Interviewer: The target is Gp20, with this sequence: MTAAKNKKNKQFLNIKNFIPYTPEPDDTLFAGAAHLQSEDGQDWYACQQLFSADTLKITYDDNDVITCITRDISGLWPAGQSVAELPDTDENRRADISGGWQFKGGKIVQRVYSPEELRKKAEAEKVRRLAEAESAIAPLARAVKLKIATDEEFKRLEAWELYSVMVNRVDTSAPDWPDIPR

The starting minibinder is: MSLEELAEEIKEILKEKFKELGIDAVIKHNMYRKDDSIVVAFKIWYENKYGEFQPLIIEIEVPL

The predicted pose of the binder on its target:
């Protein structure tokens, strides 16, 4: 057991799943205020002081997605979330709250999407690209219909129509997007 | 105006209002990603009549 202790007298905290609760009045200095309790029973006001001043603090959700990043623990209110600390390094500071970063195995990593999540993202991208193609096609097709299209407009229309067909055929389970016409 | 800029403006307004009331307060905020929204949480420590700082939380949820 002693071999498992941190060599630098420091263990980086990872306290999970804070939820709202009402403590007994005698068990808090802040009766009447909002309180959070972690899954392992720690009060948020009490456990804040356990975090180091010099670390990076993150909150993360049930999918391990990082939701907040700060150096100042005293500003956090991690309702419905878990809180961890890490070394404040350039590598760890790469993370943001875009939804693209996760906390796994004690580390900040770029999010790996499930096949279903990837398919849903590809479906949204397909809809977006088809709408863009329709916007580009409409005026060009009108110019052709009115018999006033230039040779350049004819070629652009053909390029956008081909692009639209290719996008529509993209397999969202393994997307391979065609280049956007000029 | 970015959401970050709006949050800073709200924080400054809150600071000004507490000062007008003669109440000493420390105000901090953070932004939290929540599915299709951002939650801006303001954590306010104000000094009550006994000289003790007390916590207050104000949250604003903004859809993305």
């Amino acid at each position: 057991m002693t071999a498992a202790k941190n060599k630098k007298n420091k263990q980086f905290l990872n306290i999970k799943n804070f939820i709202p609760y009402t403590p007994e009045p005698d068990d808090t200095l802040f009766a009447g205020a909002a309180h959070l309790q972690s899954e392992d029973g720690q009060d948020w006001y009490a456990c804040q002081q356990l975090f180091s001043a010099d670390t990076l603090k993150i909150t993360y959700d049930d999918n391990d997605v990082i939701t907040c990043i700060t150096r100042d623990i005293s500003g956090l209110w991690p309702a419905g979330q878990s809180v961890a600390e890490l070394p404040d390094t350039d590598e760890n500071r790469r993370a943001d709250i875009s939804g693209g970063w996760q906390f796994k195995g004690g580390k900040i990593v770029q999010r790996v999407y499930s096949p279903e999540e990837l398919r849903k993202k590809a479906e949204a991208e397909k809809v977006r690209r088809l709408a863009e193609a329709e916007s580009a096609i409409a005026p060009l097709a009108r110019a052709v219909k009115l018999k006033i299209a230039t040779d350049e407009e004819f070629k652009r229309l053909e390029a956008w129509e081909l692009y639209s067909v290719m996008v529509n055929r993209v397999d969202t389970s393994a997307p391979d997007w065609p280049d956007i016409p000029r | 105006m970015s959401l970050e800029e709006l949050a800073e403006e709200i924080k400054e307004i809150l600071k000004e209002k507490f000062k007008e009331l003669g109440i000493d307060a420390v105000i901090k905020h953070n932004m939290y990603r929540k599915d299709d929204s951002i939650v801006v949480a303001f954590k306010i420590w104000y000094e009550n009549k006994y000289g003790e700082f007390q916590p207050l939380i104000i949250e604003i949820e903004v859809p993305l």

Designer: The structures and the effect of every edit are computed predictions, not measurements.

Interviewer: The first trial makes Gln54Glu and Ile57Ala in the binder's third strand, where Gln54 rests on the target's Phe30 and Ile57 on its Trp77. Does binding go down?

Designer: Yes, predicted binding goes down. Neither new residue holds a steady contact, and the binder's Tyr32 also loses the target's Trp77. Less cover for these two aromatic rings probably hurts, though either edit could be responsible. The start remains the running best.

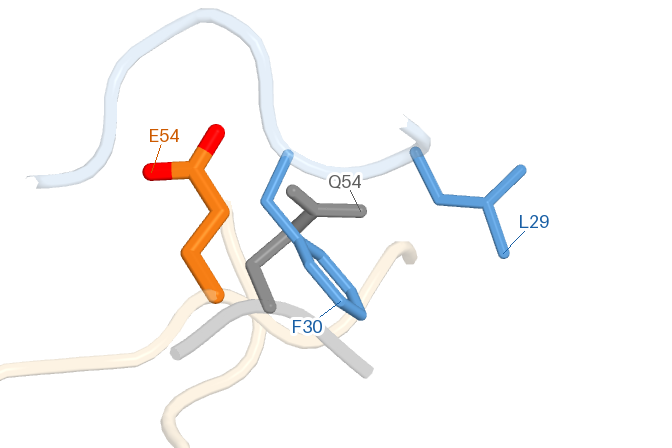
Gln54Glu near the target's Leu29 and Phe30, with the old side chain gray, the new one orange and target residues blue. Only one of the repeated predictions is pictured each time, with dashes for its possible hydrogen bonds; the discussion ignores those that don't recur across predictions.

Interviewer: Met31Phe and Arg33Ile are in the first strand. Met31 only grazes the target, while Arg33 pairs backbones with the target's Thr67, lies against Ile97 and hydrogen-bonds to the Ser98 backbone. Do they reduce affinity?

Designer: Yes, predicted affinity falls sharply, and both are dropped. The binder has no reliable placement on the target, so there are no contacts to explain the loss.

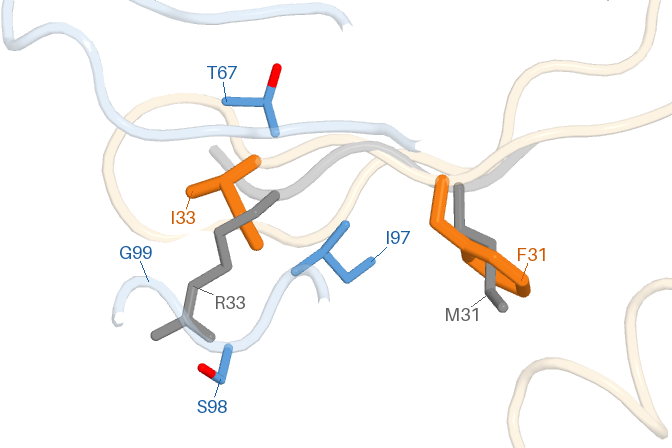
Arg33Ile and Met31Phe, laid onto the earlier pose, by the target's Thr67, Ile97 and Ser98.

Interviewer: Next come Met31Lys, at that same fringe position, and Pro55Val. Pro55 sits against the target's Phe30, Ala33 and Tyr45. Is the binder likely to be stickier?

Designer: Yes, it is predicted to be stickier, and this becomes the running best. Lys31 still only brushes the target. Val55 keeps Ala33 and Tyr45, while the binder's Phe53 now reaches the target's Phe30, although a couple of first-strand contacts go. Valine suits a strand better than proline, which may help, but the edits are not tested separately.

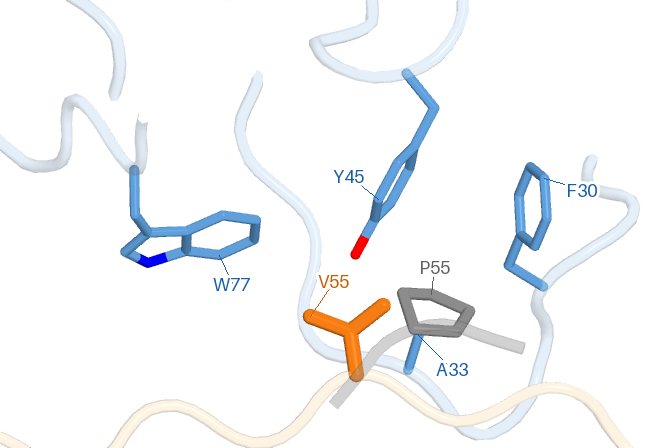
Pro55Val among the target's Phe30, Ala33, Tyr45 and Trp77.

Interviewer: Phe53Pro replaces the ring that now leans on the target's Phe30. Does binding go down?

Designer: No, predicted binding stays about level. Pro53 also touches Phe30, so an aromatic side chain seems unnecessary here. The running best keeps Phe53.

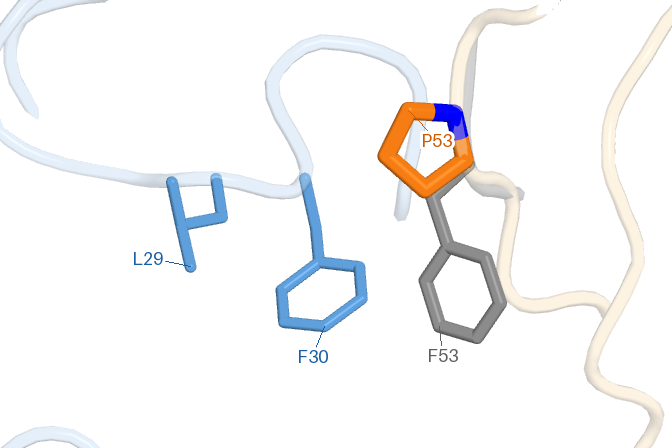
Phe53Pro beside the target's Leu29 and Phe30.

Interviewer: In the second strand, Lys43 hydrogen-bonds to the backbone of the target's Ser74 and lies over Gly75 and Trp77. Does Lys43Val reduce affinity?

Designer: No, predicted affinity increases, and Val43 joins the running best. It touches only Gly75, but the binder's Trp45 picks up the bond to Ser74, Tyr32 regains the target's Trp77, and Val55 trades Ala33 for Phe30. A short, strand-favoring side chain may let its neighbors settle closer.

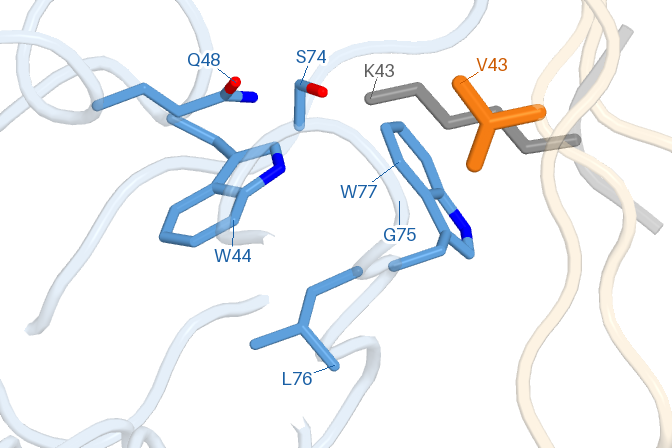
Lys43Val near the target's Gln48, Ser74, Gly75 and Trp77.

Interviewer: Val55 now nestles against the target's Phe30 and Tyr45, and Ile57 against its Trp77. Are Val55Tyr and Ile57Gly likely to make the binder stickier?

Designer: No, it is expected to be less sticky, so neither is kept. Tyr55 meets Trp77 instead of valine's partners, Gly57 has no lasting contact, and the binder's Tyr32 and Trp45 each lose an interaction. Both trials that shrink Ile57 fare worse, suggesting its nonpolar bulk matters, though each includes another edit.

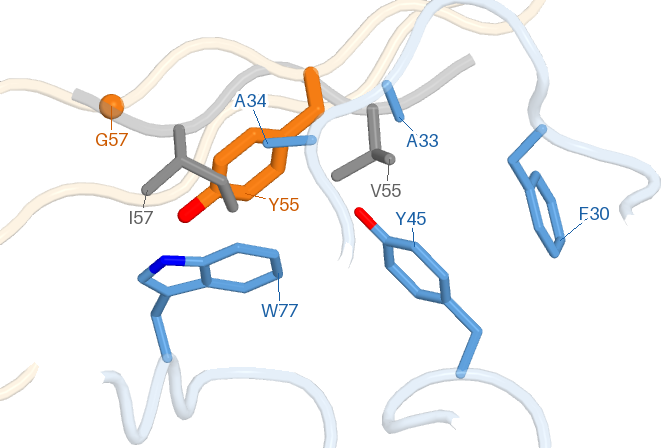
Val55Tyr and Ile57Gly by the target's Phe30, Tyr45 and Trp77.

Interviewer: Arg33 pairs with the target's Thr67, rests on Ile97 and hydrogen-bonds to the backbones of Ile97 and Ser98. After Arg33Asn, does binding go down?

Designer: No, modelled binding is about the same, and Arg33 stays. Asn33 loses the Ser98 bond but keeps the rest, while the binder's Lys34 and Glu59 gain contacts. The pairing with Thr67 uses main-chain atoms, which may be why arginine is replaceable.

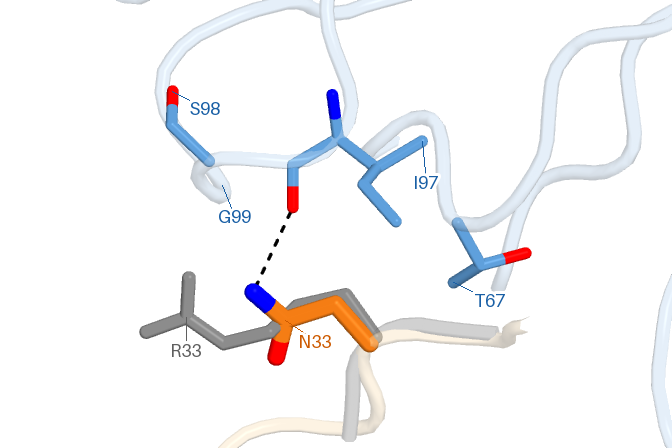
Arg33Asn beside the target's Thr67, Ile97 and Ser98.

Interviewer: Consider Tyr32Asn with Trp45Val. Tyr32 fits against the target's Cys68, Leu76 and Trp77, and hydrogen-bonds to the Trp77 backbone. Trp45 touches the target's Phe30 and Tyr45 and bonds to the Ser74 backbone. Do these edits reduce affinity?

Designer: Yes, computed affinity decreases, and the running best stands. Asn32 reaches only Thr67 and Cys68, and Val45 has no stable partner. Both old residues offer a broad ring and a hydrogen-bond donor at long reach, which the replacements probably cannot match. How the loss divides between them is unknown.

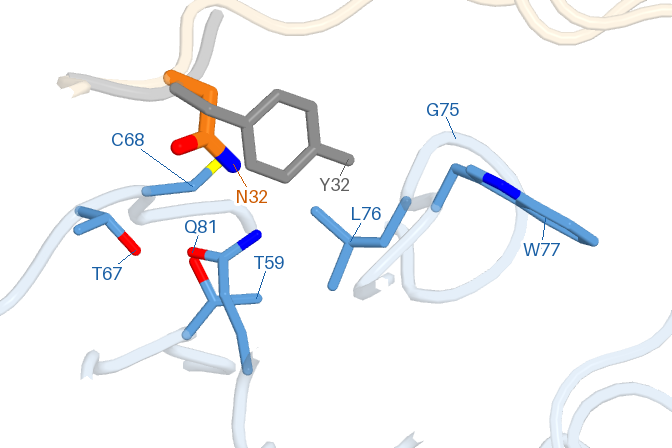
Tyr32Asn among the target's Thr67, Cys68, Leu76 and Trp77.

Interviewer: Arg33Leu puts a nonpolar side chain where arginine meets the target's Thr67, Ile97 and Ser98. Is it likely to be stickier?

Designer: No, it is predicted to be essentially unchanged, and is not adopted. Leu33 keeps the backbone pairing and lies against Thr67 and Ile97, without the hydrogen bonds to Ile97 and Ser98. Those bonds and the positive charge appear dispensable.

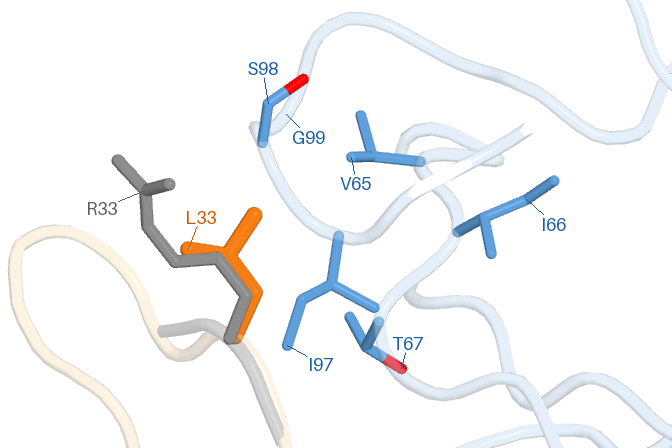
Arg33Leu near the target's Thr67, Ile97 and Ser98.

Interviewer: Arg33Met changes that same residue, together with Glu59Tyr in the third strand, where Glu59 only skims the target's Trp77. Does binding go down?

Designer: Yes, predicted binding goes down, and both are set aside. Met33 retains the Thr67 pairing and the Ile97 contact. Tyr59 presses on Trp77 and hydrogen-bonds to it, but the binder's Tyr32 stops resting on that residue. Since position 33 accepts asparagine and leucine, I suspect the new ring competes with Tyr32, though it is never tested alone.

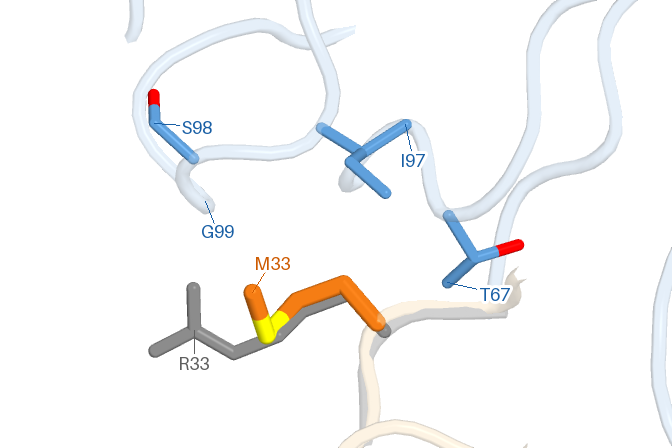
Arg33Met by the target's Thr67, Ile97 and Ser98.

Interviewer: The first strand's Lys28 forms a salt bridge with the target's Asp72, hydrogen-bonds to Ser74 and touches Gly75. Tyr32 lies against the target's Cys68, Leu76 and Trp77. Do Lys28Glu and Tyr32Leu reduce affinity?

Designer: Yes, predicted affinity drops a long way, so neither carries forward. Glu28 puts a negative charge near Asp72, while Leu32 contacts Thr67 and Gln81 instead of tyrosine's partners and has no hydroxyl to donate a bond. Repulsion and the lost ring could both contribute.

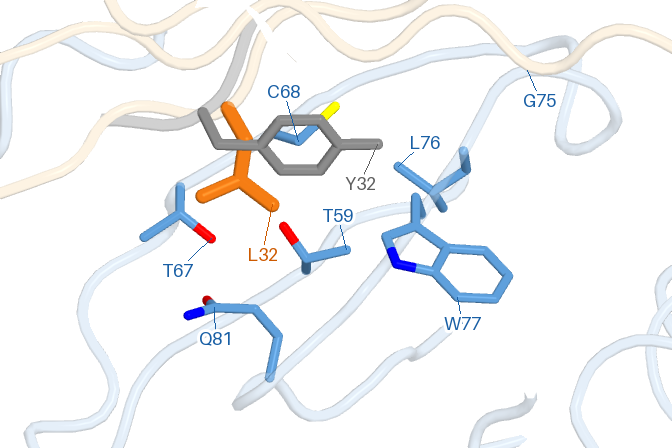
Tyr32Leu among the target's Thr67, Cys68, Leu76, Trp77 and Gln81.

Interviewer: Tyr32Glu and Arg33Lys change the neighbors that hold the target's Trp77 patch and its Thr67 strand, respectively. Is the binder likely to be stickier?

Designer: No, it is predicted to be far less sticky, and both are discarded. No dependable bound arrangement emerges, so contacts cannot explain it. Lysine resembles arginine, so my inference is that a charged glutamate suits the largely nonpolar site of Tyr32 poorly.

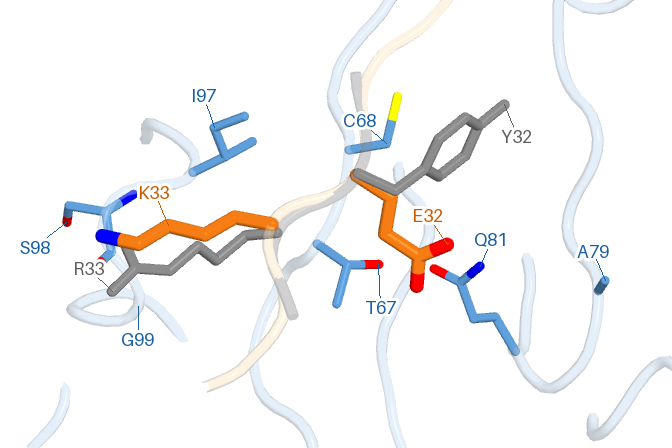
Tyr32Glu and Arg33Lys, laid onto the earlier pose, near the target's Thr67, Cys68 and Ile97.

Interviewer: Now take Lys34Met and Trp45Tyr. Lys34 hardly reaches the target's Ala79 and Gln81. Trp45 meets the target's Phe30, Tyr45 and Ser74 backbone. Does binding go down?

Designer: No, predicted binding goes up instead, making this the running best. Met34 settles on the target's Thr67. The binder's new Tyr45 gives up the aromatic partners but sits against Ser74 and keeps the backbone bond. The gain comes even though the binder's Asp35 now lies near the target's Asp61. Added packing on Thr67 or a better fit at Ser74 could account for it.

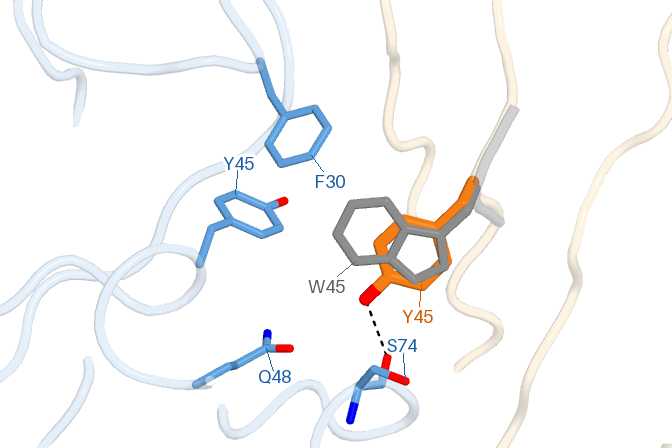
Trp45Tyr near the target's Phe30, Tyr45, Gln48 and Ser74.

Interviewer: In this design, Lys31 rests on the target's Ile97. Does Lys31Ile reduce affinity?

Designer: No, computed affinity seems steady, and Lys31 stays. Ile31 makes only glancing contact with the target's Thr67, Cys68 and Ile97, probably too little for its nonpolar surface to pay off.

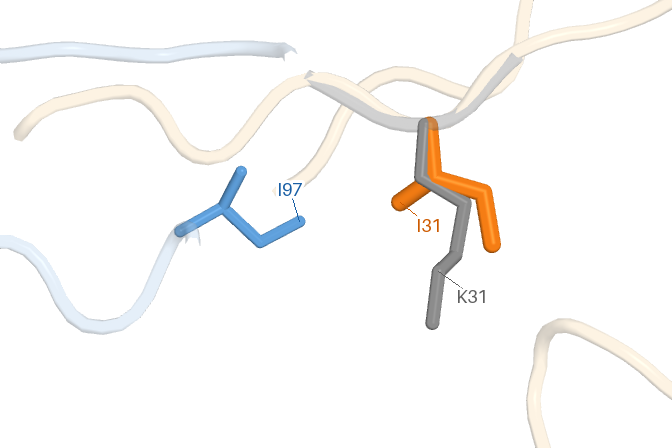
Lys31Ile beside the target's Ile97.

Interviewer: Is Lys31Leu, replacing the same contact with the target's Ile97, likely to make the binder stickier?

Designer: No, the prediction is again about unchanged, as is the running best. Leu31 just brushes the same residues, so this position seems to be peripheral.

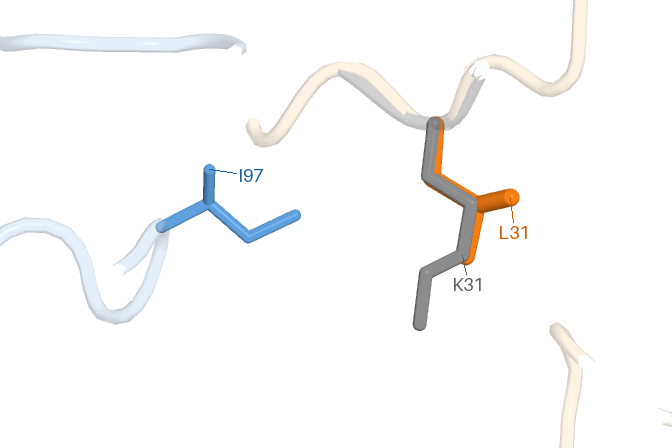
Lys31Leu beside the target's Ile97.

Interviewer: Met34 touches the target's Thr67, and Asp35, in the following loop, is near the target's similarly charged Asp61. After Met34Gln and Asp35Glu, does binding go down?

Designer: No, predicted binding stays roughly level, and neither is taken up. Neither new residue contacts the target consistently. Losing the packing may offset relief from repulsion, or both may simply matter little.

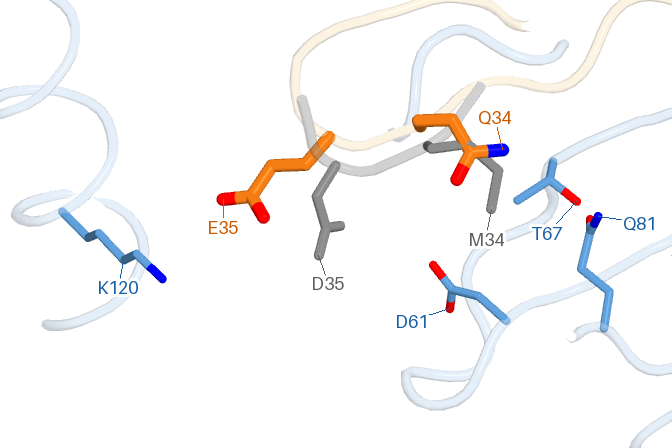
Met34Gln and Asp35Glu near the target's Asp61, Thr67 and Gln81.

Interviewer: Does Lys28Val, replacing the lysine that engages the target's Asp72, Ser74 and Gly75, reduce affinity?

Designer: Yes, predicted affinity decreases, so Lys28 stays. Val28 keeps only Gly75, losing the salt bridge and the Ser74 hydrogen bond. This single edit, consistent with the earlier trial containing Glu28, suggests that lysine's charge and reach are valuable here.

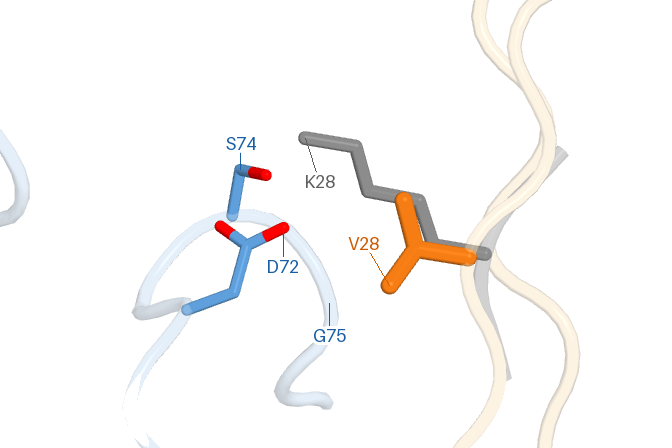
Lys28Val by the target's Asp72, Ser74 and Gly75.

Interviewer: Which design is best overall?

Designer: The one carrying Met31Lys, Lys34Met, Lys43Val, Trp45Tyr and Pro55Val. It is predicted to bind far better than the start, with a confidently modelled interface. Its sequence is: MSLEELAEEIKEILKEKFKELGIDAVIKHNKYRMDDSIVVAFVIYYENKYGEFQVLIIEIEVPL

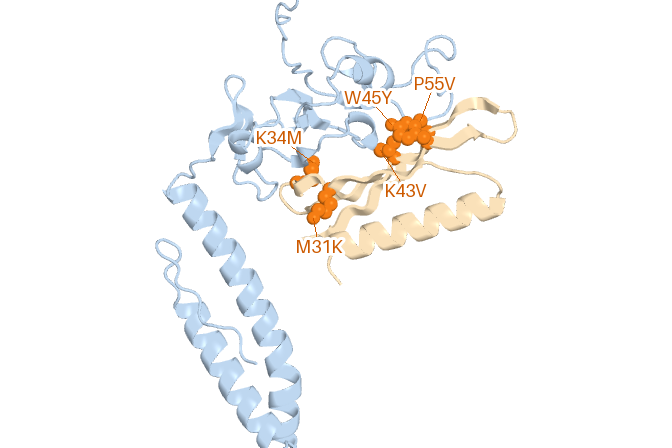
The whole final complex, with the target pale blue, the binder pale orange and side chains that differ from the start as orange spheres.

Interviewer: What does this target want from a binder?

Designer: The predictions favor a strand that pairs with the target's Thr67 backbone through binder position 33, where arginine, asparagine and leucine serve about equally. Along that strand, they favor a long, positive side chain at 28 for the target's Asp72, and tyrosine at 32 for its Cys68, Leu76 and Trp77.

On the second strand, they favor a compact valine at 43 over the target's Gly75, and an aromatic hydrogen-bond donor at 45 for its Ser74. On the third, they favor branched nonpolar residues: valine at 55 for the target's Phe30 and Tyr45, and isoleucine at 57 for its Trp77. Binder positions 31 and 53, and perhaps 34 and 35, allow more choice.

They disfavor removing or reversing the charge at 28, replacing Tyr32 with smaller or acidic residues, shrinking 45 or 57 to short side chains, and possibly adding a ring at 59. Of these warnings, only the one about Lys28 is backed by an edit made alone; the others are inferred from pairs.